# Editing a minibinder against a mycobacterial RNase H family protein

The target is an RNase H family protein from an unclassified Mycobacterium.

Target sequence: MAPEPPGDVPAMLNGEMSSGVTPTAAPLFVATDGSVRKRIIAGSAWLASSGEYGLDAVRHSTKMHGSAVVLVAEVRAIGAAVRKLCGRDMTIYSDNAAAVELVNRWMDGHDVLPKRYPAYRESGKTPGLVRIRHTIYEHRDQITVHWVKGHSGEPLNEGAHRLARLASRFKLRDGTLNRDEYRCRAEDLADTYSREFNRRRTGDAQLTGGQAPHTTLGIGS

Starting binder: MSAETREKGERLRATFKRLYPGIEITDAEFEEALAIMHEHRGRPHQEQKAILFAAMLEIVANR

This is the structural model for those sequences.
């Protein structure tokens, strides 16, 4: 039912990829997205205003309900951003209202999980969303998670969307995308969309003269 | 003032300083903002954080 961690997949087949990350005092804007192919292949991706990014994909059991696959993909995207960028202040944007609601409940200390998602595994391994719940709660003071309307034209969100689709495509294992192409396309997408985000943000700041770090993208928190 | 509100407020004060490094807030000003956040202690964490930050910003702006 729940996605498996990629830890026992041979390195050449592992689709998990992220940029290097650097310490920064400046707050980050982060977009996240999930992408599902064939009902069970779920890509998850995040793209930060710094140009840092991450993406991965998992193949779920064919018995998993399709709406749960989408929700899990989006939550995994948020969790990956928080895990990779932990210790940094960030505003995270998701177009999945259920994912935003769930993550906010976790920040309040609630232990809820998506319907039928296991709280434990027979193997003894902690399920992925249980680990993400812990990570998000641990960093709750440094993150803010907001819903945004999908397909709004925002560059970070479009970049995260394309990265998630790229990850799910790579997970298809249909031979149409090798690992070098996967890496190059991910890097190009991250660079392109983070630069466009920053170009627009710098242009807006110059026009307004404002220095309100919490008002970028017009969403409060 | 509950211990829970105070602990949360002290953690969020550190976050505020990182987000607004050019703003100095006194302990008295922080206590005023903390009391405002306490009035909303049943609200989601994210909302209480926003309330505390807005209060601190407003208090400093009204000096």
């Amino acid at each position: 039912m729940a996605p498996e961690p990629p830890g026992d997949v041979p390195a050449m087949l592992n689709g998990e990829m992220s940029s290097g990350v650097t310490p920064t005092a400046a707050p980050l804007f982060v977009a996240t997205d999930g992408s599902v192919r064939k009902r069970i292949i779920a890509g998850s991706a995040w793209l930060a205003s710094s140009g840092e990014y991450g993406l991965d994909a998992v193949r779920h059991s064919t018995k998993m309900h399709g709406s749960a696959v989408v929700l899990v993909a989006e939550v995994r995207a948020i969790g990956a951003a928080v895990r990779k960028l932990c210790g940094r202040d960030m505003t995270i944007y998701s177009d999945n209202a259920a994912a935003v609601e769930l993550v906010n409940r976790w920040m309040d200390g609630h232990d809820v999980l998506p319907k039928r998602y296991p709280a434990y595994r027979e193997s003894g391994k902690t399920p992925g969303l249980v680990r993400i719940r812990h990570t998000i709660y641990e960093h709750r003071d440094q993150i803010t998670v907001h819903w945004v309307k999908g397909h709004s034209g925002e560059p970070l969100n479009e970049g995260a969307h394309r990265l998630a689709r790229l990850a799910s495509r790579f997970k298809l294992r249909d031979g149409t995308l090798n690992r070098d192409e996967y890496r190059c396309r991910a890097e190009d997408l991250a660079d392109t969309y983070s630069r466009e985000f920053n170009r627009r943000r710098t242009g807006d700041a110059q026009l307004t003269g404002g220095q309100a770090p919490h008002t970028t993208l017009g969403i409060g928190s | 003032m509950s211990a829970e509100t105070r602990e949360k407020g002290e953690r969020l004060r550190a976050t505020f300083k990182r987000l607004y490094p050019g703003i100095e807030i006194t302990d008295a000003e922080f206590e005023e903002a903390l009391a405002i956040m306490h009035e909303h202690r049943g609200r989601p964490h994210q909302e209480q954080k926003a309330i505390l930050f807005a209060a601190m910003l407003e208090i400093v702006a009204n000096r």

All structures and outcomes here are computed, so any statement about binding is a prediction, not a measurement.

## Helix 1 beside the target's D141 and D89

The first mutant is T15V/R43K, and the modelled interface improves. On the binder's first helix, T15 only grazes the target's D89, D141 and Q142, whereas V15 rests against D141. The binder's R18 meanwhile loses its contact with Q142, and loop position 43 makes no lasting contact as arginine or lysine. Replacing threonine's hydroxyl with a methyl may give a snugger fit, though neither edit is tested alone. Both are carried forward.

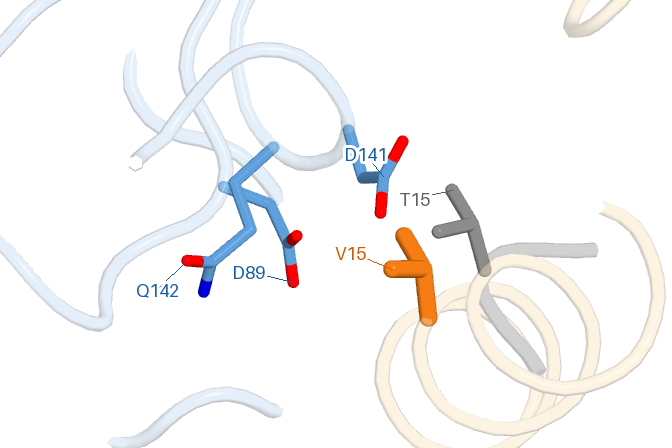
T15V near the target's D89, D141 and Q142, with the old side chain in gray, the new one in orange and target residues in blue. Only one of the repeated predictions is pictured each time, with dashes for its possible hydrogen bonds; the description keeps to bonds found in a majority of the models.

L19Q/E47D ranks about level with the best design so far. L19 lies against the target's loop residues P27 and D89, while Q19 keeps only D89. Position 47, on helix 3, stays clear of the target either way. A polar side chain seems acceptable at 19, but neither edit is adopted.

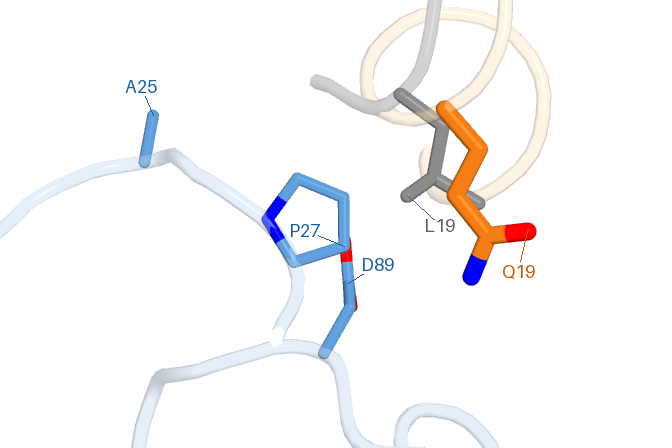
L19Q with the target's A25, P27 and D89.

R18N/L19F ranks far lower, and the binder can no longer be placed reliably. R18 forms a salt bridge with the target's D89, which short, neutral asparagine cannot reproduce. Phenylalanine also brings a rigid ring to the spot beside P27, so either edit could be responsible.

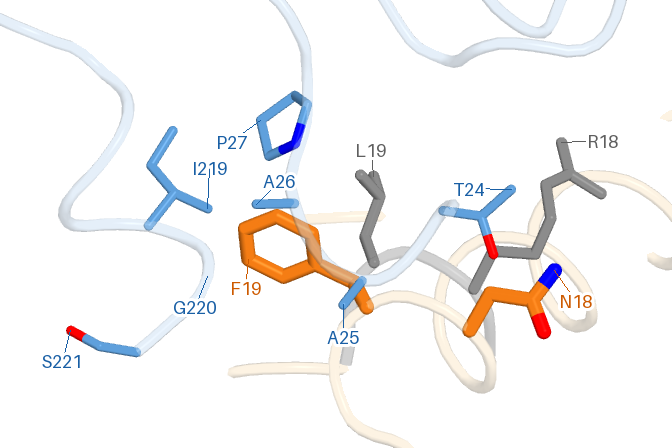
R18N/L19F laid onto the earlier pose, near the target's T24 to P27.

## Helix 3, its preceding loop and helix 1

With P44Y/Q46E, the modelled interface deteriorates sharply, leaving no trustworthy pose. The binder's Q46 hydrogen-bonds to the target's N104 and the backbone of V145, and leans on T144. Glutamate has a similar shape but cannot donate a hydrogen bond, and it adds a negative charge. Tyrosine is also much bulkier than P44, which only brushes the target's D108.

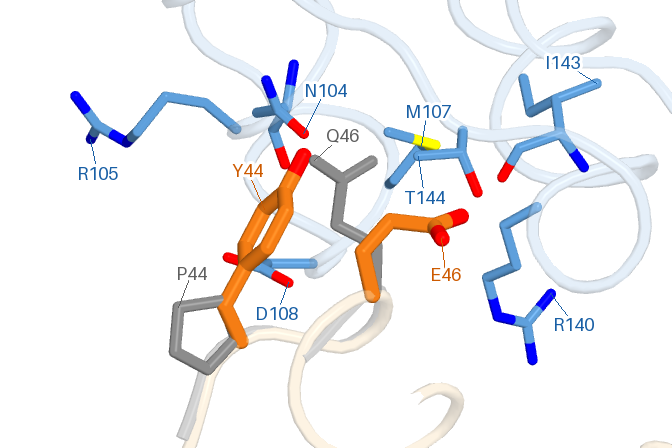
P44Y/Q46E laid onto the earlier pose, near the target's N104, D108 and T144.

R18M/K49E is expected to reduce affinity greatly, and its placement is uncertain. Methionine keeps much of R18's length but lacks the charge to pair with the target's D89. On helix 3, K49 donates a hydrogen bond to the backbone of the target's D141. Glutamate cannot do that, and would probably be repelled by the aspartate.

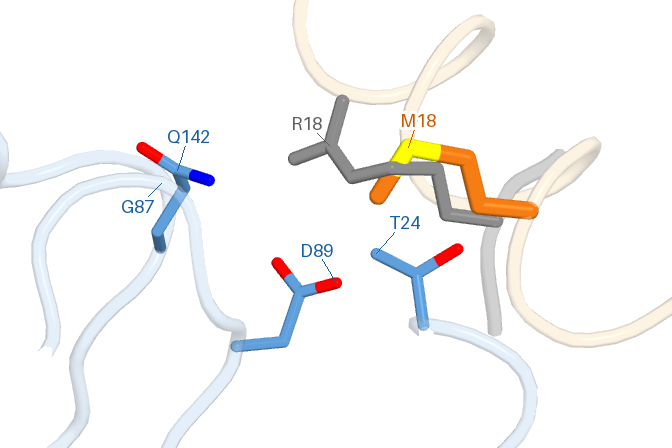
R18M laid onto the earlier pose, near the target's D89 and Q142.

R11V/Q46E falls far down the ranking, again without a dependable pose. On helix 1, R11 sits close to the target's like-charged R140, but it also lies against D141 and forms a salt bridge with it. Valine would remove the possible repulsion and the bridge together. Since Q46E is present too, the cost of losing R11 remains unclear.

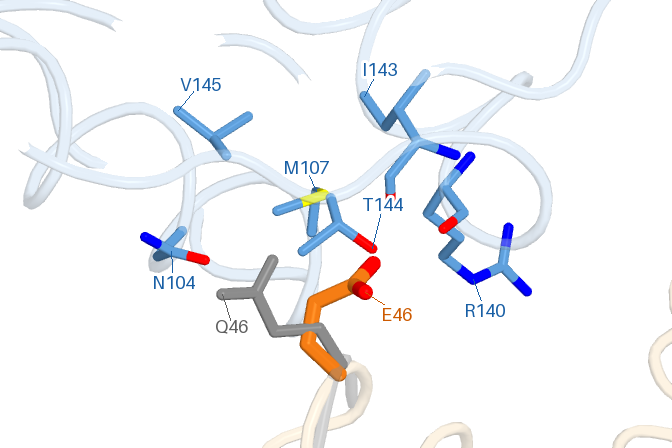
Q46E laid onto the earlier pose, near the target's N104, T144 and V145.

## The nonpolar side chains of helix 1

For L12K/V15A, the modelled interface deteriorates severely and no convincing arrangement emerges. L12 and V15 both press against the target's D141. A lysine might look attractive beside an aspartate, but these positions may serve mainly as a close-fitting nonpolar surface. Adding charge at one and shrinking the other would disrupt it.

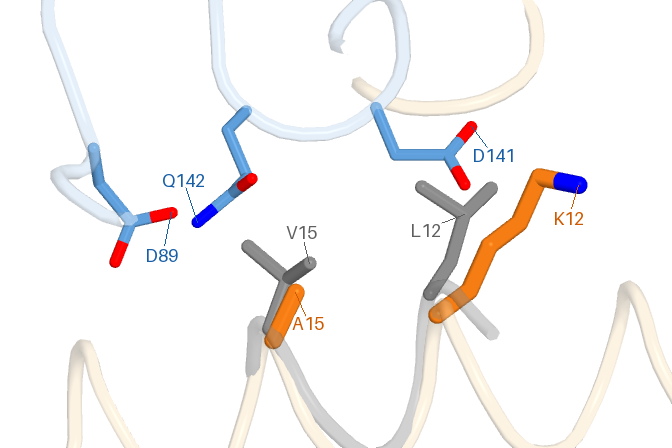
L12K/V15A laid onto the earlier pose, near the target's D89, D141 and Q142.

L12D/L19F also ranks far lower, with the binder's position unresolved. Aspartate at 12 would put a negative charge beside the target's D141 in place of leucine's nonpolar contact. That is a plausible cause, although the added bulk at 19 may contribute.

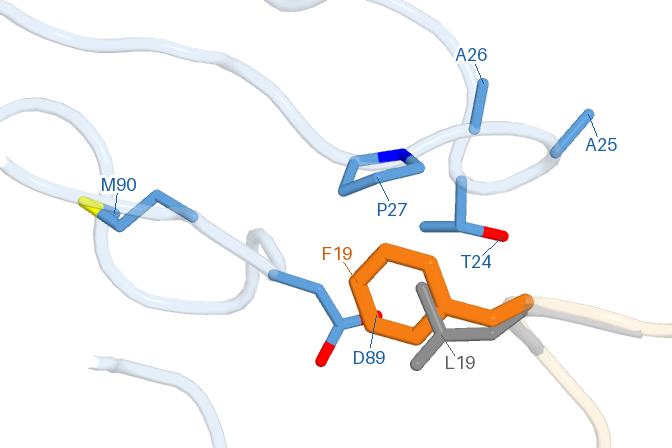
L19F laid onto the earlier pose, near the target's P27, D89 and M90.

## Binder positions 19 and 44

L19K/P44Q is expected to reduce affinity. The binder shifts, and K19 only skims the target's P27 and D89, where leucine sat firmly. Q44 now lies against the target's D108, which proline hardly reached. The closer contact at 44 brings no net benefit, and the lysine forms no salt bridge with D89. Both edits are dropped.

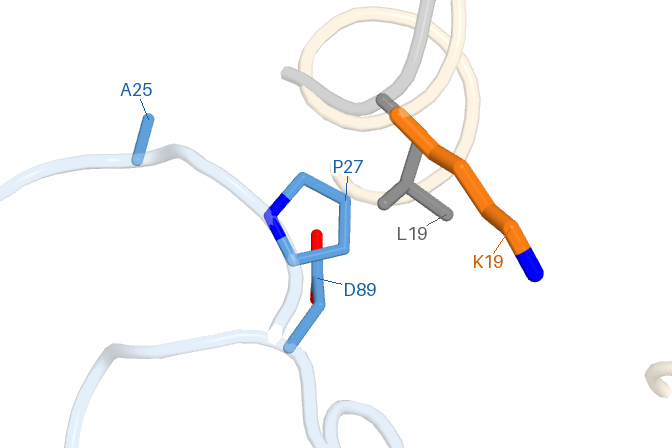
L19K with the target's A25, P27 and D89.

A35E/P44S/E47D ranks higher than the best design so far. S44 touches the target's D108 as lightly as proline did, while position 35 on helix 2 and position 47 make no lasting target contact before or after. The contacts do not explain the gain. All three edits are carried forward.

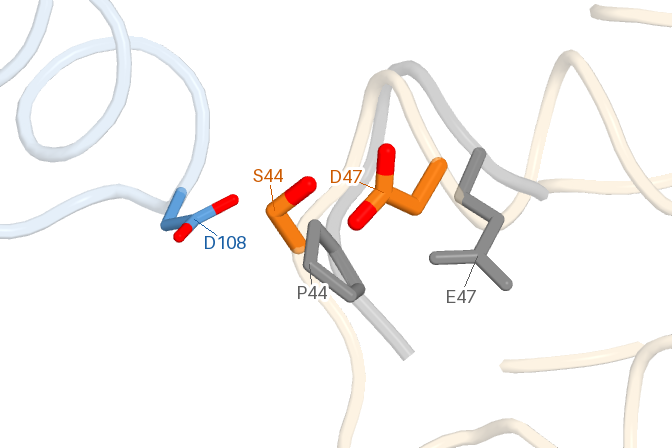
P44S and E47D with the target's D108.

L19Q/A28G/E58A leaves the ranking essentially unchanged. Glutamine at 19 again keeps the target's D89 and gives up P27. Positions 28 and 58, on helices 2 and 3, do not engage the target with either side chain. These edits are not retained.

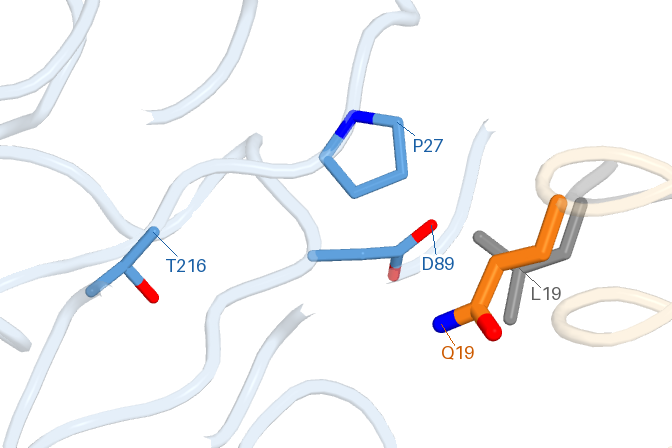
L19Q with the target's P27, D89 and T216.

## The helix 1 face and more distant positions

Under R18I/L19I, the modelled interface deteriorates badly and the pose becomes unreliable. Isoleucine at 18 cannot form the salt bridge with the target's D89. At 19 it stays nonpolar but branches closer to the backbone, which could alter the fit against P27. The lost bridge is a likely factor, as in the earlier mutants lacking R18.

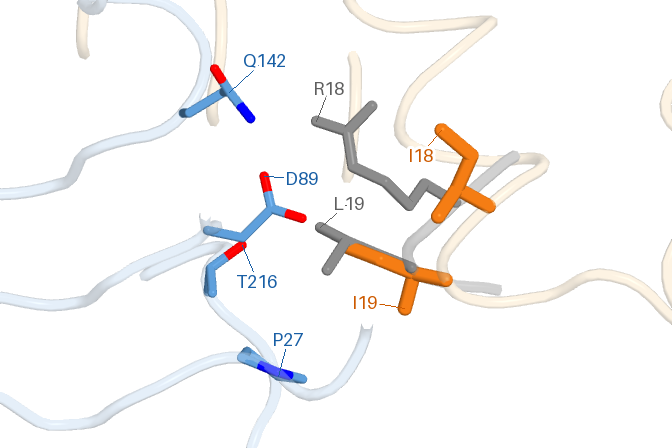
R18I/L19I laid onto the earlier pose, near the target's P27, D89 and Q142.

L12F/E32R is expected to leave affinity about the same. F12 rests on the target's D141 as leucine did, suggesting room for a larger nonpolar group. Position 32, on helix 2, has no stable target contact with either charge. The binder's H45 loses its hydrogen bond to the backbone of the target's R140. The best design so far stays as it is.

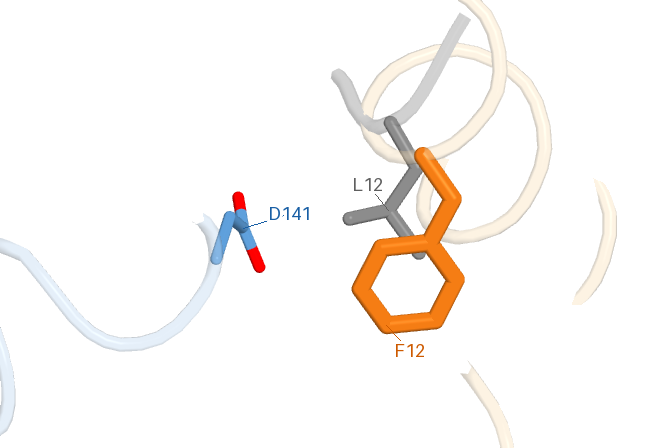
L12F with the target's D141.

With L19Q/N62A, the modelled interface holds steady. This time Q19 reaches both of leucine's partners on the target, P27 and D89. Position 62, near the binder's C terminus, stays out of the interface. Neither edit is taken up.

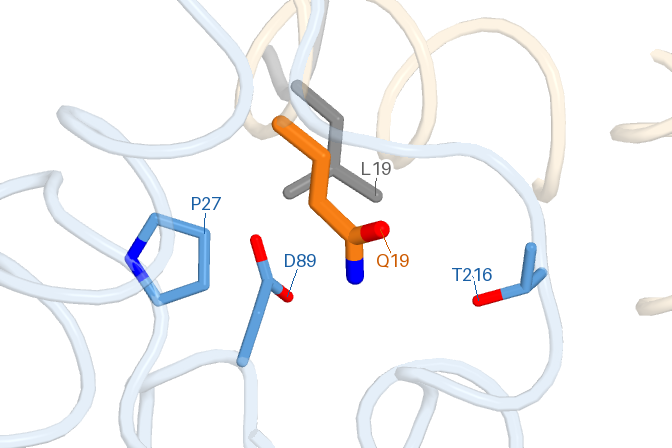
L19Q beside the target's P27, D89 and T216.

## Helix 3 and the contacts around the target's D89

K49S/A54F is expected to reduce affinity substantially, and no credible pose is found. Serine can donate a hydrogen bond, but is probably too short to reach the backbone of the target's D141 as K49 does. A54 has no regular target contact, though a phenylalanine there could crowd its surroundings.

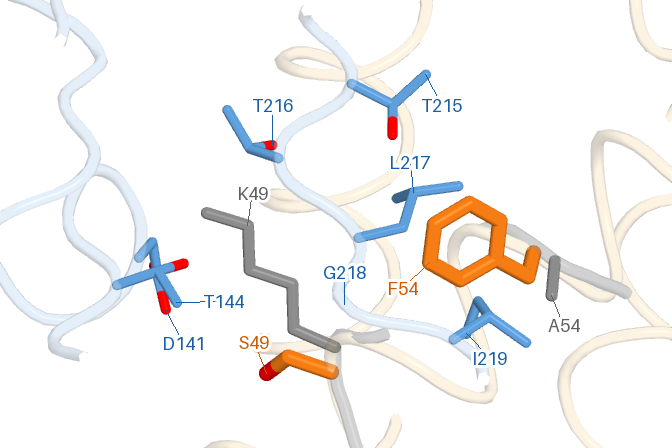
K49S/A54F laid onto the earlier pose, near the target's D141, T144 and T215 to I219.

For L19Q/E32R, the modelled interface improves. Q19 lies against the target's D89 and lets go of P27, while position 32 remains away from the target. Each edit has appeared in mutants that ranked level, and the contacts do not show why this pairing does better. Both are carried forward.

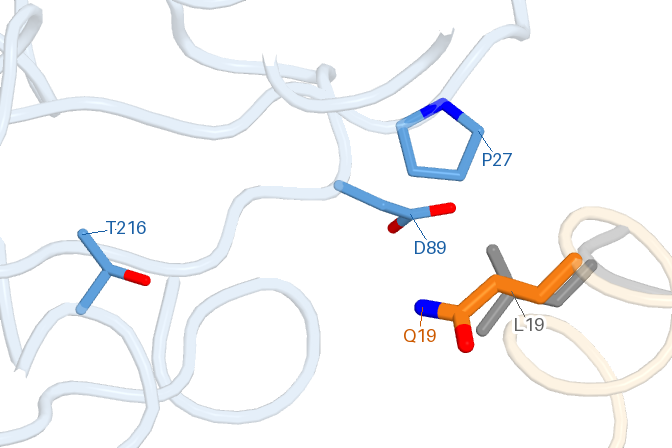
L19Q near the target's P27, D89 and T216.

R18Q/Q46K ranks far below the best design so far, with no dependable placement. Glutamine at 18 is polar but has no charge for the target's D89. Lysine at 46 can donate hydrogen bonds but cannot accept them, so it may be a poor substitute for the amide that engages the target's N104 and V145.

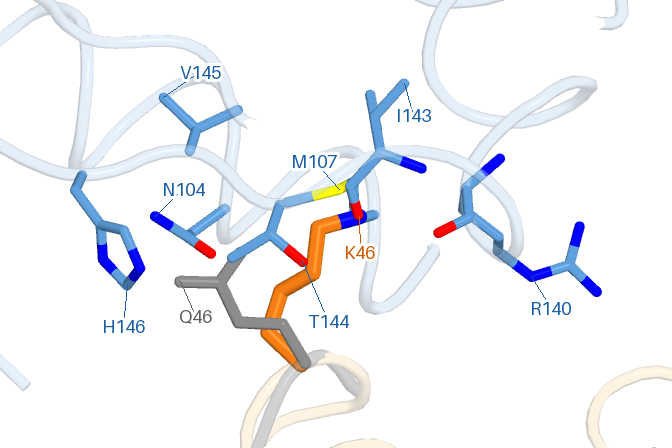
Q46K laid onto the earlier pose, near the target's N104, T144 and V145.

## The whole interface

The best design overall carries T15V/L19Q/E32R/A35E/R43K/P44S/E47D. It ranks far higher than the starting binder, and its interface is predicted with confidence.

Final binder: MSAETREKGERLRAVFKRQYPGIEITDAEFERALEIMHEHRGKSHQDQKAILFAAMLEIVANR

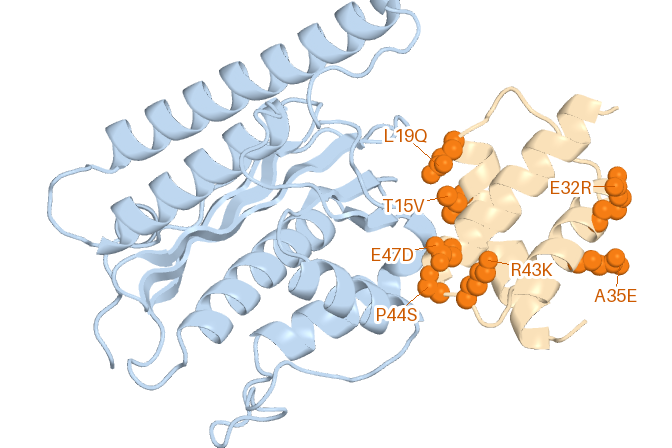
The final complex, with the target in pale blue, the binder in pale orange and side chains that differ from the start as orange spheres.

The predictions favor a binder that surrounds the target's D141. Binder R11 supplies a salt bridge, L12 and V15 provide nonpolar contact, and K49 reaches its backbone. H45, which was never edited, hydrogen-bonds to D141 as well as to the target's D108 and the backbone of R140.

On either side, the predictions favor a long, positive arginine at binder position 18 for the target's D89, and a neutral glutamine at 46 for N104, T144 and the V145 backbone. There is more freedom at binder position 19, which takes leucine or glutamine, at 12, which tolerates phenylalanine, and at 44, which takes proline or serine.

The changes to avoid are removing the positive charge at binder positions 11, 18 or 49, placing a charge at 12 or 46, shrinking 15, and putting aromatic rings at 19, 44 or 54. Each was tried only alongside another edit, so the case is strongest where it recurs: every mutant that replaces R18, Q46 or K49 is predicted to bind far more weakly.